# Packing two helices against a greasy patch on a Pedobacter alpha/beta hydrolase

## The target and its site

The target is an alpha/beta hydrolase from an unclassified Pedobacter species, a member of a large enzyme family that shares a common fold. The chain modeled here may be only one domain of the full protein.

Target sequence: MKNICFVLLYGGSLNPEIWQGVIDKMKCPAFAAERIPPGIDLKKLTILACARYVSAQIEELPAKKIILAGHSMGGLLIPQITQMLPDRIVHQVYIGSPIPKNGKNSLSTFKFSDRLNFYFGLLLEKLNVKIDPKHMEQYVKKKMCNDLDTAMTAKVISCIHPEPPILLEKINFSATPKRSATYIRLLKDKGTLSPEKQSEIASYLNAEVISIESGHTVMLSQPESLALAFDDIASKYLDS

The binder is a 72-residue minibinder, and its helices 1 and 3 face the target.

Starting binder: MDEKRLKKIKDVAKEIYEAAGGENPEEFEKKNDKIFEKLYEKAEKIVSENSKKLDLALAILAFIVVIKSLLS

Co-folded model of the target and the binder:
Amino acid sequence: MKNICFVLLYGGSLNPEIWQGVIDKMKCPAFAAERIPPGIDLKKLTILACARYVSAQIEELPAKKIILAGHSMGGLLIPQITQMLPDRIVHQVYIGSPIPKNGKNSLSTFKFSDRLNFYFGLLLEKLNVKIDPKHMEQYVKKKMCNDLDTAMTAKVISCIHPEPPILLEKINFSATPKRSATYIRLLKDKGTLSPEKQSEIASYLNAEVISIESGHTVMLSQPESLALAFDDIASKYLDS
Amino acid sequence: MDEKRLKKIKDVAKEIYEAAGGENPEEFEKKNDKIFEKLYEKAEKIVSENSKKLDLALAILAFIVVIKSLLS
Repeated sequence: MKNICFVLLYGGSLNPEIWQGVIDKMKCPAFAAERIPPGIDLKKLTILACARYVSAQIEELPAKKIILAGHSMGGLLIPQITQMLPDRIVHQVYIGSPIPKNGKNSLSTFKFSDRLNFYFGLLLEKLNVKIDPKHMEQYVKKKMCNDLDTAMTAKVISCIHPEPPILLEKINFSATPKRSATYIRLLKDKGTLSPEKQSEIASYLNAEVISIESGHTVMLSQPESLALAFDDIASKYLDS
Repeated sequence: MDEKRLKKIKDVAKEIYEAAGGENPEEFEKKNDKIFEKLYEKAEKIVSENSKKLDLALAILAFIVVIKSLLS
């Protein structure tokens, strides 16, 4: 497995450490990347800037072949990174990711109520209106933690942090070379994407589907199943 | 009425309208200019003692204006 490595991109309000339970159960080497460059105003960060930051970390890895996996919001970086490193990225893995159709932003995949919540939150932020953090915690518990125990829920809550506004960016796939792709569908996800919506996304990505009986935060709820799925994907590249 | 705060609310509402797919942000601004003024004045009368409550009330009202404009 020394010629192959997974690069793992965390979802919204998470961090690289969220992957540790999955990595510990994988046979294939994996690197949990940071996707938010330090020292830059979050509000100015773009998909391109975050993709450059991840690409620089990938360039330091000794493995020649990279399987690039993105959970949720982290999956938005995959097309741009693949465009930047076409000779390194051999496979793309989208995990419950809200990937839009060409030329659209990620919010186009959201349910109407979740789009309203997003825009209201953005309006509050731009007006510097403070809200009780318990509202954000309640939202996160409902959307990301429906199948987690108390300890894992507390872990997710402790990770909550602001995100760059990459959900608003239109994604253009025309310059991204074609790569084999897998969409890992999360069957108990109570977040923004129903399993049916996830299948629709997988279809227009031309991605192979693997389903896991998990809520949104699969790396905590089903780390063994996710690790097995990753190692199954990696097995396609062991002889190449 | 704080004119600087009113201008910021109108500008941010226009930004959200456009980000959410609103097609004519200049027309949005023009059509709703007096509505924002009236809502600000009413909110001030209702929430006269607490600027944080005023800010939240104005944010909610501005969002309703944005949503109505997107649905029209």

All of this is computed: the structures are models, and each change in binding is a prediction that no experiment has checked.

The site is mostly one stretch of the target, running from Leu116 through Leu127 in a helical region and on into a loop at Asn128 and Val129, with Leu168 contributing from another helix. It is rich in leucine and has two aromatic residues, Tyr119 and Phe120. Its one charged side chain is Lys126.

In the starting model, binder helix 1 lays Val12, Ile16 and Ala20 on this surface, while Glu15 forms a salt bridge with target Lys126. Helix 3 adds Leu56, Ile60, Phe63 and Ile67. Each candidate below changes one binder residue in the best design so far, called the reference.

## The start of helix 3 and the center of the interface

The first candidate carries S51P, toward the beginning of helix 3. Versus the starting design, the S51P variant is probably the stronger binder, and it becomes the reference. Neither Ser51 nor Pro51 keeps a steady contact with the target, so the contacts do not explain the gain. Proline is more rigid than serine, and it may steady the binder itself, but that is only an inference.

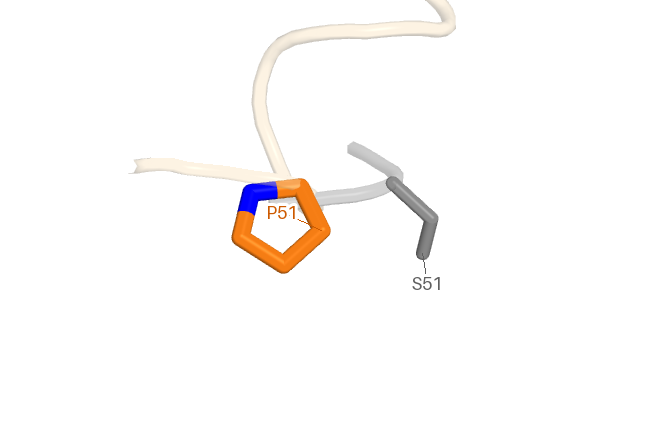
Close-up of S51P, with the old side chain in gray and the new one in orange; no target residue, which would be blue, is close enough to be drawn. Only one of the repeated predictions is pictured each time, with dashes for its possible hydrogen bonds; the text follows the consensus of the predictions, so the two can differ.

The next replacement is I16R, in the middle of helix 1. Now, when it comes to I16R, predicted binding to the target gets much worse, and the reference stays as it was. Ile16 rests on target Tyr119, Leu122 and Leu123. With Arg16 the model no longer settles on a trustworthy placement, so no new contacts can be described. The likely reason is that a charged side chain is a poor substitute for a nonpolar one among these leucines.

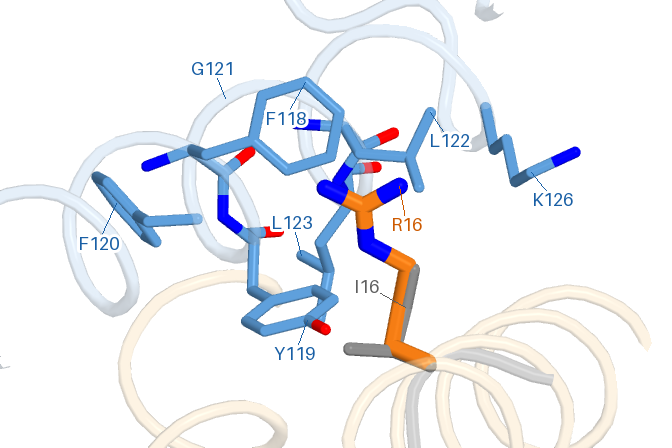
Close-up of I16R, laid onto the earlier design's pose, with target residues including Tyr119, Leu122, Leu123 and Lys126.

F63Q falls on helix 3, where Phe63 reaches target Leu116, Tyr119, Phe120 and Leu123. From what the model says, F63Q likely diminishes binding by a wide margin, and it is not carried forward. Gln63 still touches Phe120 and Leu123, and its side chain gains a hydrogen bond to the backbone of Phe120, but the contacts with Leu116 and Tyr119 are gone. The new hydrogen bond apparently does not repay the loss of a large nonpolar ring.

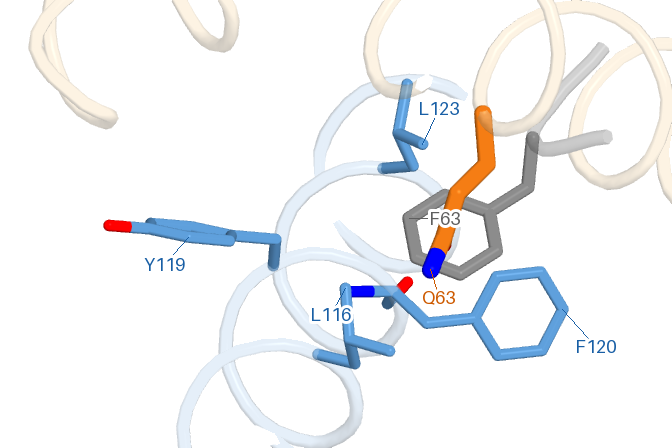
Close-up of F63Q, with target residues Leu116, Tyr119, Phe120 and Leu123.

## The first half of helix 1, and residue 63

V12I adds a single carbon to a binder side chain that sits against target Leu123, Lys126 and Leu127. Under V12I, predicted binding to the target is far worse, and the reference is kept. Ile12 touches the same three residues as Val12, so the contacts give no account of so large a drop. A tight fit with no room for the extra carbon is possible, though the model does not show it directly.

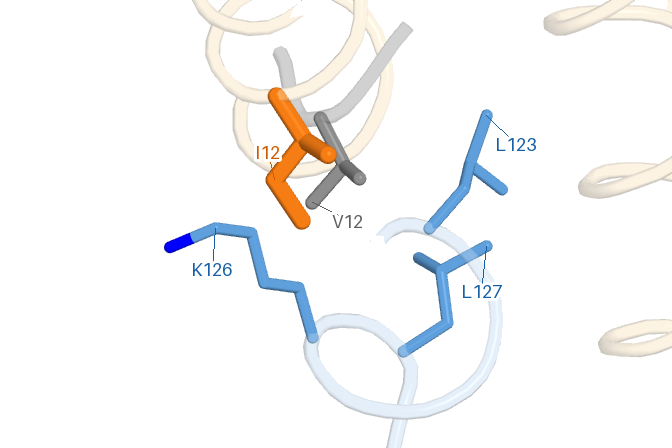
Close-up of V12I, with target residues Leu123, Lys126 and Leu127.

I9A trims a side chain one turn earlier on helix 1, at the edge of the interface. The I9A variant is set against the reference, and its predicted binding to the target is found to be inferior, so the reference does not change. Both Ile9 and Ala9 make only marginal contact with target Leu127, which leaves the result largely unexplained. Alanine does offer less nonpolar surface than isoleucine, and that may be part of it.

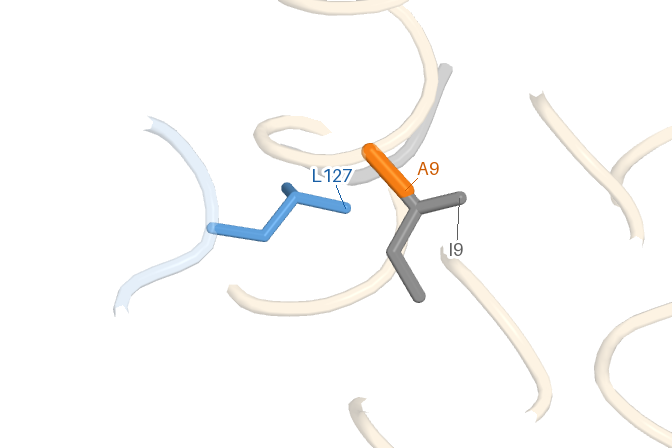
Close-up of I9A, with target residue Leu127.

F63L returns to the helix 3 phenylalanine, this time with a nonpolar replacement. Versus the reference, the F63L variant is probably a much weaker binder, and it is set aside. Leu63 keeps Phe120 and Leu123 but gives up Leu116 and Tyr119. Elsewhere, the backbone of binder Ala19 trades its hydrogen bond to target Tyr119 for one to target Asn105. Leucine is greasy but smaller than phenylalanine and has no ring, so it probably covers this part of the target less fully.

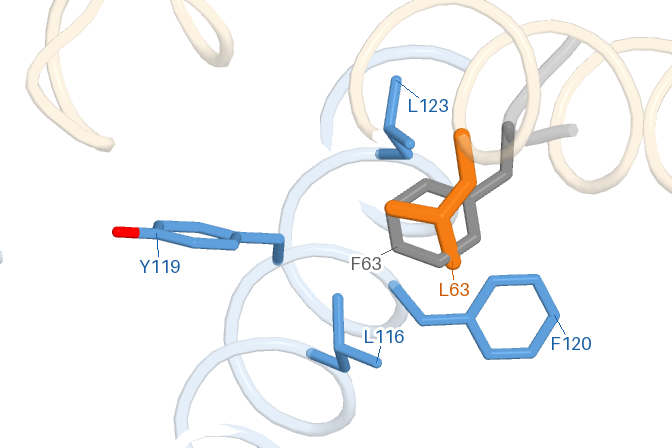
Close-up of F63L, with target residues Leu116, Tyr119, Phe120 and Leu123.

F63Y keeps the ring and adds a hydroxyl group. Now, when it comes to F63Y, predicted binding to the target stays about where it was, and Phe63 remains in the reference. Tyr63 still lies against Tyr119, Phe120 and Leu123. It no longer packs against Leu116, but its side chain makes a hydrogen bond to that residue's backbone instead. Keeping an aromatic ring here seems to preserve most of what phenylalanine provides.

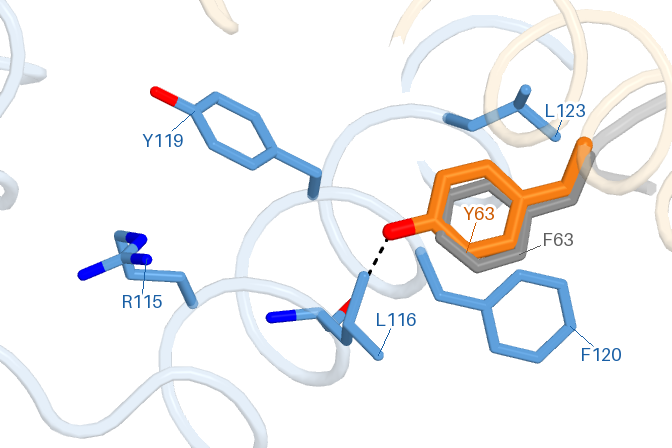
Close-up of F63Y, with target residues Arg115, Leu116, Tyr119, Phe120 and Leu123.

## The far end of helix 1

Ala19 lies near the end of helix 1, where its backbone forms a hydrogen bond to target Tyr119 and its small side chain adds little. The replacement is A19I. From what the model says, A19I likely enhances binding, and it joins S51P in the reference. The backbone hydrogen bond is no longer seen, but the Ile19 side chain now packs against Tyr119, Leu122 and Leu168. The gain plausibly comes from added nonpolar surface on a nonpolar part of the target.

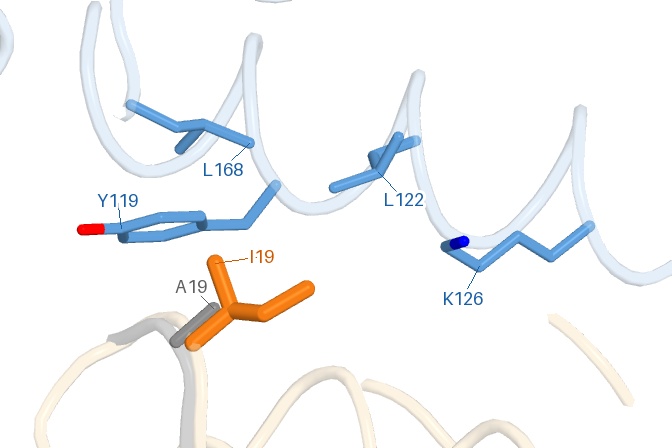
Close-up of A19I, with target residues Tyr119, Leu122, Lys126 and Leu168.

A20V enlarges the neighboring alanine, which sits against target Tyr119. Under A20V, predicted binding to the target is worse, and Ala20 stays. Val20 touches Tyr119 just as Ala20 does, so the contacts do not reveal the cause. The added bulk may fit poorly here, even though it is nonpolar.

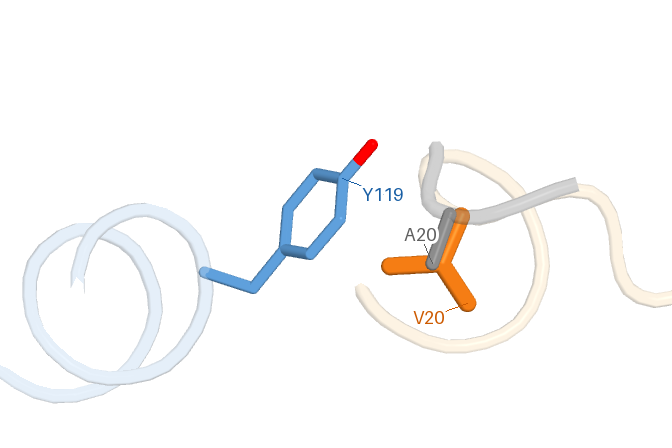
Close-up of A20V, with target residue Tyr119.

I19Y changes the isoleucine just introduced into the reference. The I19Y variant is set against that reference, and its predicted binding to the target is found to be inferior, so Ile19 is retained. Tyr19 still packs on Leu122 and Leu168, but its contact with Tyr119 is now a hydrogen bond from its backbone rather than side-chain packing. Nearby, binder Lys8 gains a hydrogen bond to the backbone of target Lys126, while binder Ile16 loses its packing on that lysine. Tyrosine's larger, more polar side chain probably suits this spot less well than isoleucine.

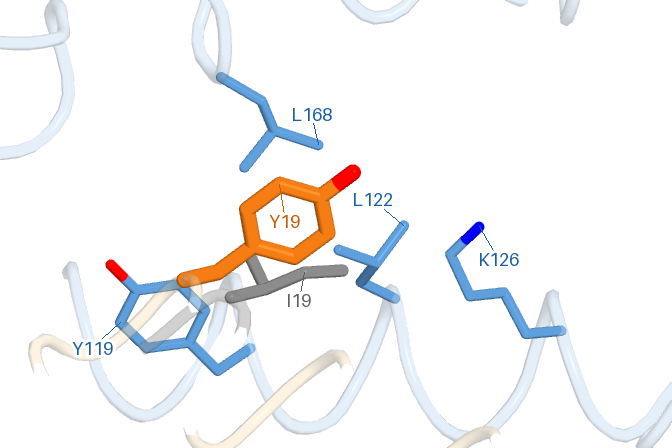
Close-up of I19Y, with target residues Tyr119, Leu122, Lys126 and Leu168.

## The face of helix 3

I60Y lies in the middle of helix 3, where Ile60 packs on target Phe120. Versus the reference, the I60Y variant is probably an equally good binder, and the reference is left unchanged. Tyr60 packs on Phe120 as well. An aromatic side chain can plausibly stand in for an aliphatic one against this phenylalanine, with no clear benefit.

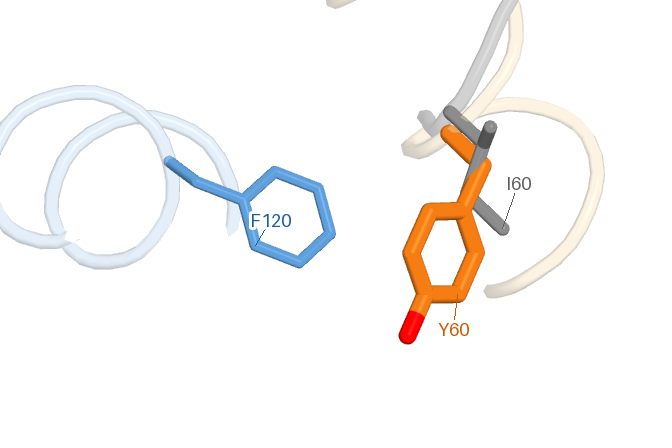
Close-up of I60Y, with target residue Phe120.

A59K replaces a small residue that sits close to several target residues, Phe120, Leu123, Leu124, Leu127 and Val129, while making only light contact with each. Now, when it comes to A59K, predicted binding to the target gets much worse, and Ala59 is kept. The model has no dependable placement for the variant, so its contacts cannot be read. Lysine is both longer than alanine and charged, and either property could be the problem against such nonpolar neighbors.

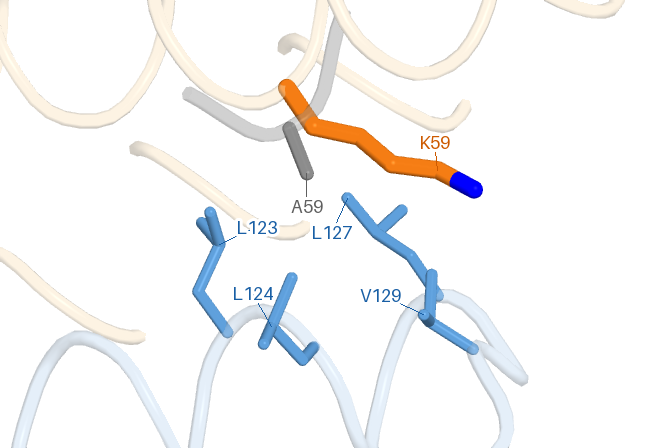
Close-up of A59K, with target residues Leu123, Leu124, Leu127 and Val129.

F63Y comes up again, now with Ile19 present in the binder. From what the model says, F63Y likely has little or no effect on binding, and Phe63 stays in the reference. As before, the Tyr63 side chain forms a hydrogen bond to the backbone of Leu116 and packs on Tyr119, Phe120 and Leu123. Binder Ile67 loses its packing on Leu116 this time. The retained ring is again the likeliest reason that binding holds up.

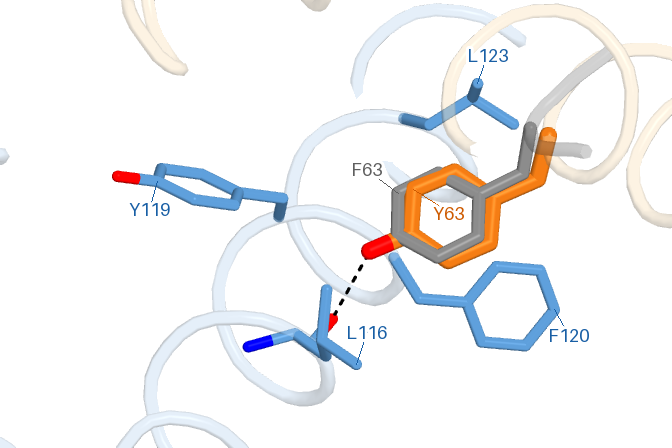
Close-up of F63Y in the A19I background, with target residues Leu116, Tyr119, Phe120 and Leu123.

D55L swaps an acidic residue near the start of helix 3 for a greasy one. Under D55L, predicted binding to the target is essentially unaffected, and the reference keeps Asp55. Asp55 only grazes target Val129, whereas Leu55 packs on it properly. At the same time, binder Lys8 loses its packing on target Leu127. The gain and the loss may offset each other.

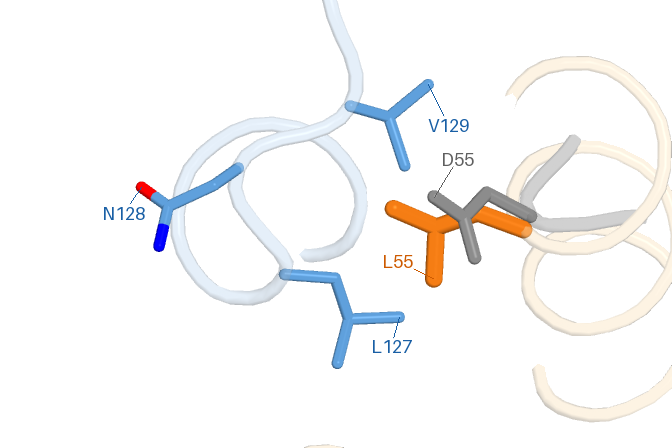
Close-up of D55L, with target residues Leu127, Asn128 and Val129.

F63L is also repeated in the presence of Ile19. The F63L variant is set against the reference, and its predicted binding to the target is found to be inferior, so Phe63 remains. Leu63 holds on to Tyr119, Phe120 and Leu123 here but still loses Leu116. Helix 1 shifts its contacts too: Lys8 gains a hydrogen bond to the backbone of Lys126, Ile9 packs on Leu127, and Ile16 trades Lys126 for Tyr119, while Ile19 loses Tyr119 and Leu122. The smaller, ringless side chain again looks like a poorer filler for this position.

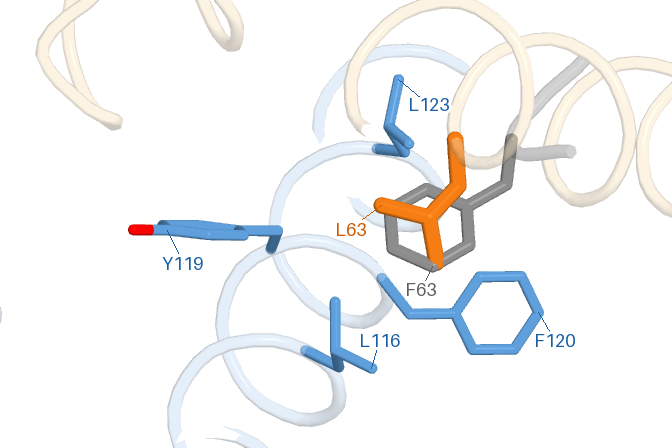
Close-up of F63L in the A19I background, with target residues Leu116, Tyr119, Phe120 and Leu123.

## Helix 1 beside Lys126, and residue 59

K8N shortens a side chain near the beginning of helix 1 and removes its charge. Versus the reference, the K8N variant is probably an equally good binder, and Lys8 stays. Lys8 packs on target Leu127, while Asn8 makes only faint contact with Leu127 and Lys126. That lysine contact therefore seems to contribute little.

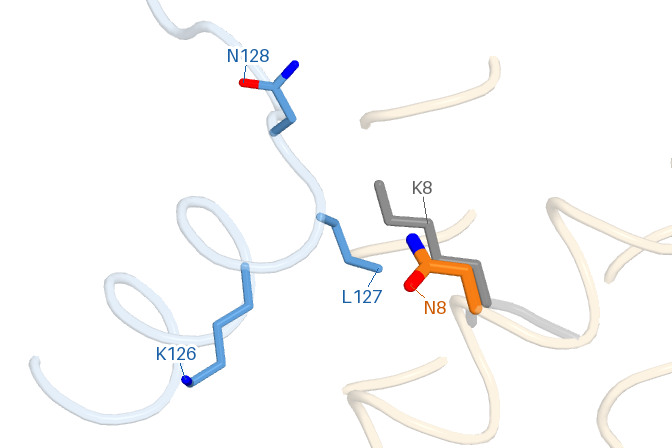
Close-up of K8N, with target residues Lys126, Leu127 and Asn128.

V12I is tried once more, now alongside Ile19. Now, when it comes to V12I, predicted binding to the target again gets much worse, and Val12 is retained. Ile12 still packs on Lys126 and Leu127 but loses Leu123, and Lys8 lets go of Leu127. These losses look modest beside the size of the drop, so a position too tight for the extra carbon remains only a possibility.

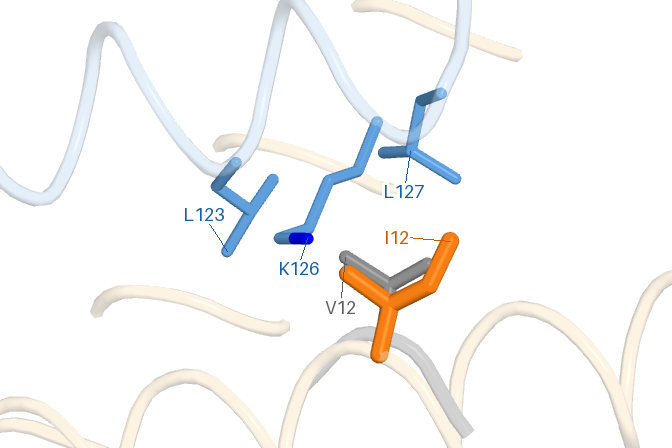
Close-up of V12I in the A19I background, with target residues Leu123, Lys126 and Leu127.

A59M puts a long but uncharged side chain at the position where lysine was tried. From what the model says, A59M likely diminishes binding severely, and the reference keeps Ala59. Once more the model offers no reliable placement, so there are no new contacts to interpret. Because methionine carries no charge, size is the simplest explanation that covers both replacements here.

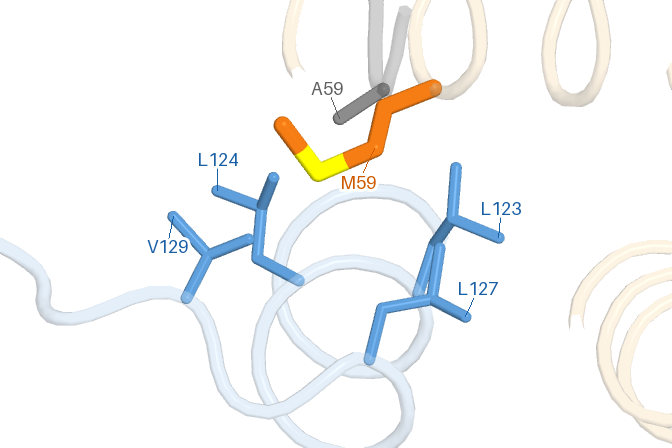
Close-up of A59M, with target residues Leu123, Leu124, Leu127 and Val129.

## The resulting design

The best design of the run carries S51P and A19I together, and its predicted binding is far better than that of the starting design.

Final binder: MDEKRLKKIKDVAKEIYEIAGGENPEEFEKKNDKIFEKLYEKAEKIVSENPKKLDLALAILAFIVVIKSLLS

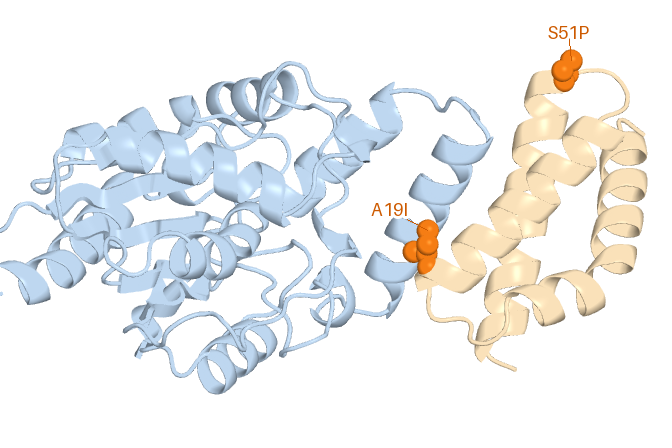
The whole final complex, with the target in pale blue, the binder in pale orange, and the side chains that differ from the start shown as orange spheres.

## What this site wants from a binder

The predictions favor a nonpolar surface shaped closely to the target's leucines and aromatics. On helix 3, position 63 is central. It wants an aromatic ring: phenylalanine and tyrosine are predicted to do about equally well, while leucine and glutamine fall short. Position 60, against Phe120, accepts either isoleucine or tyrosine.

On helix 1, position 16 favors isoleucine over arginine, the only alternative tried. Position 19 rewards a mid-sized nonpolar side chain that can reach Tyr119, Leu122 and Leu168, with isoleucine predicted to beat both alanine and tyrosine. Position 12 favors valine, and even isoleucine is predicted to cost a great deal, for reasons the contacts leave open.

Small residues matter as well. Alanine is favored at positions 20 and 59, and the penalty for something larger is especially heavy at 59. At the edge, position 9 prefers isoleucine to alanine, whereas positions 8 and 55 tolerate change with little predicted effect.

Glu15 pairs with Lys126, the site's one charge, while Leu56 and Ile67 pack on Val129 and Leu116. None of these three was varied, so their importance is inferred from contacts alone. The benefit of S51P, away from the target, also lacks a contact-based explanation.

What the predictions advise against is charge or extra length where the helices press closely on the leucines, and the assumption that more bulk always helps. Added nonpolar surface is predicted to pay off at position 19, but not at 12, 20 or 59.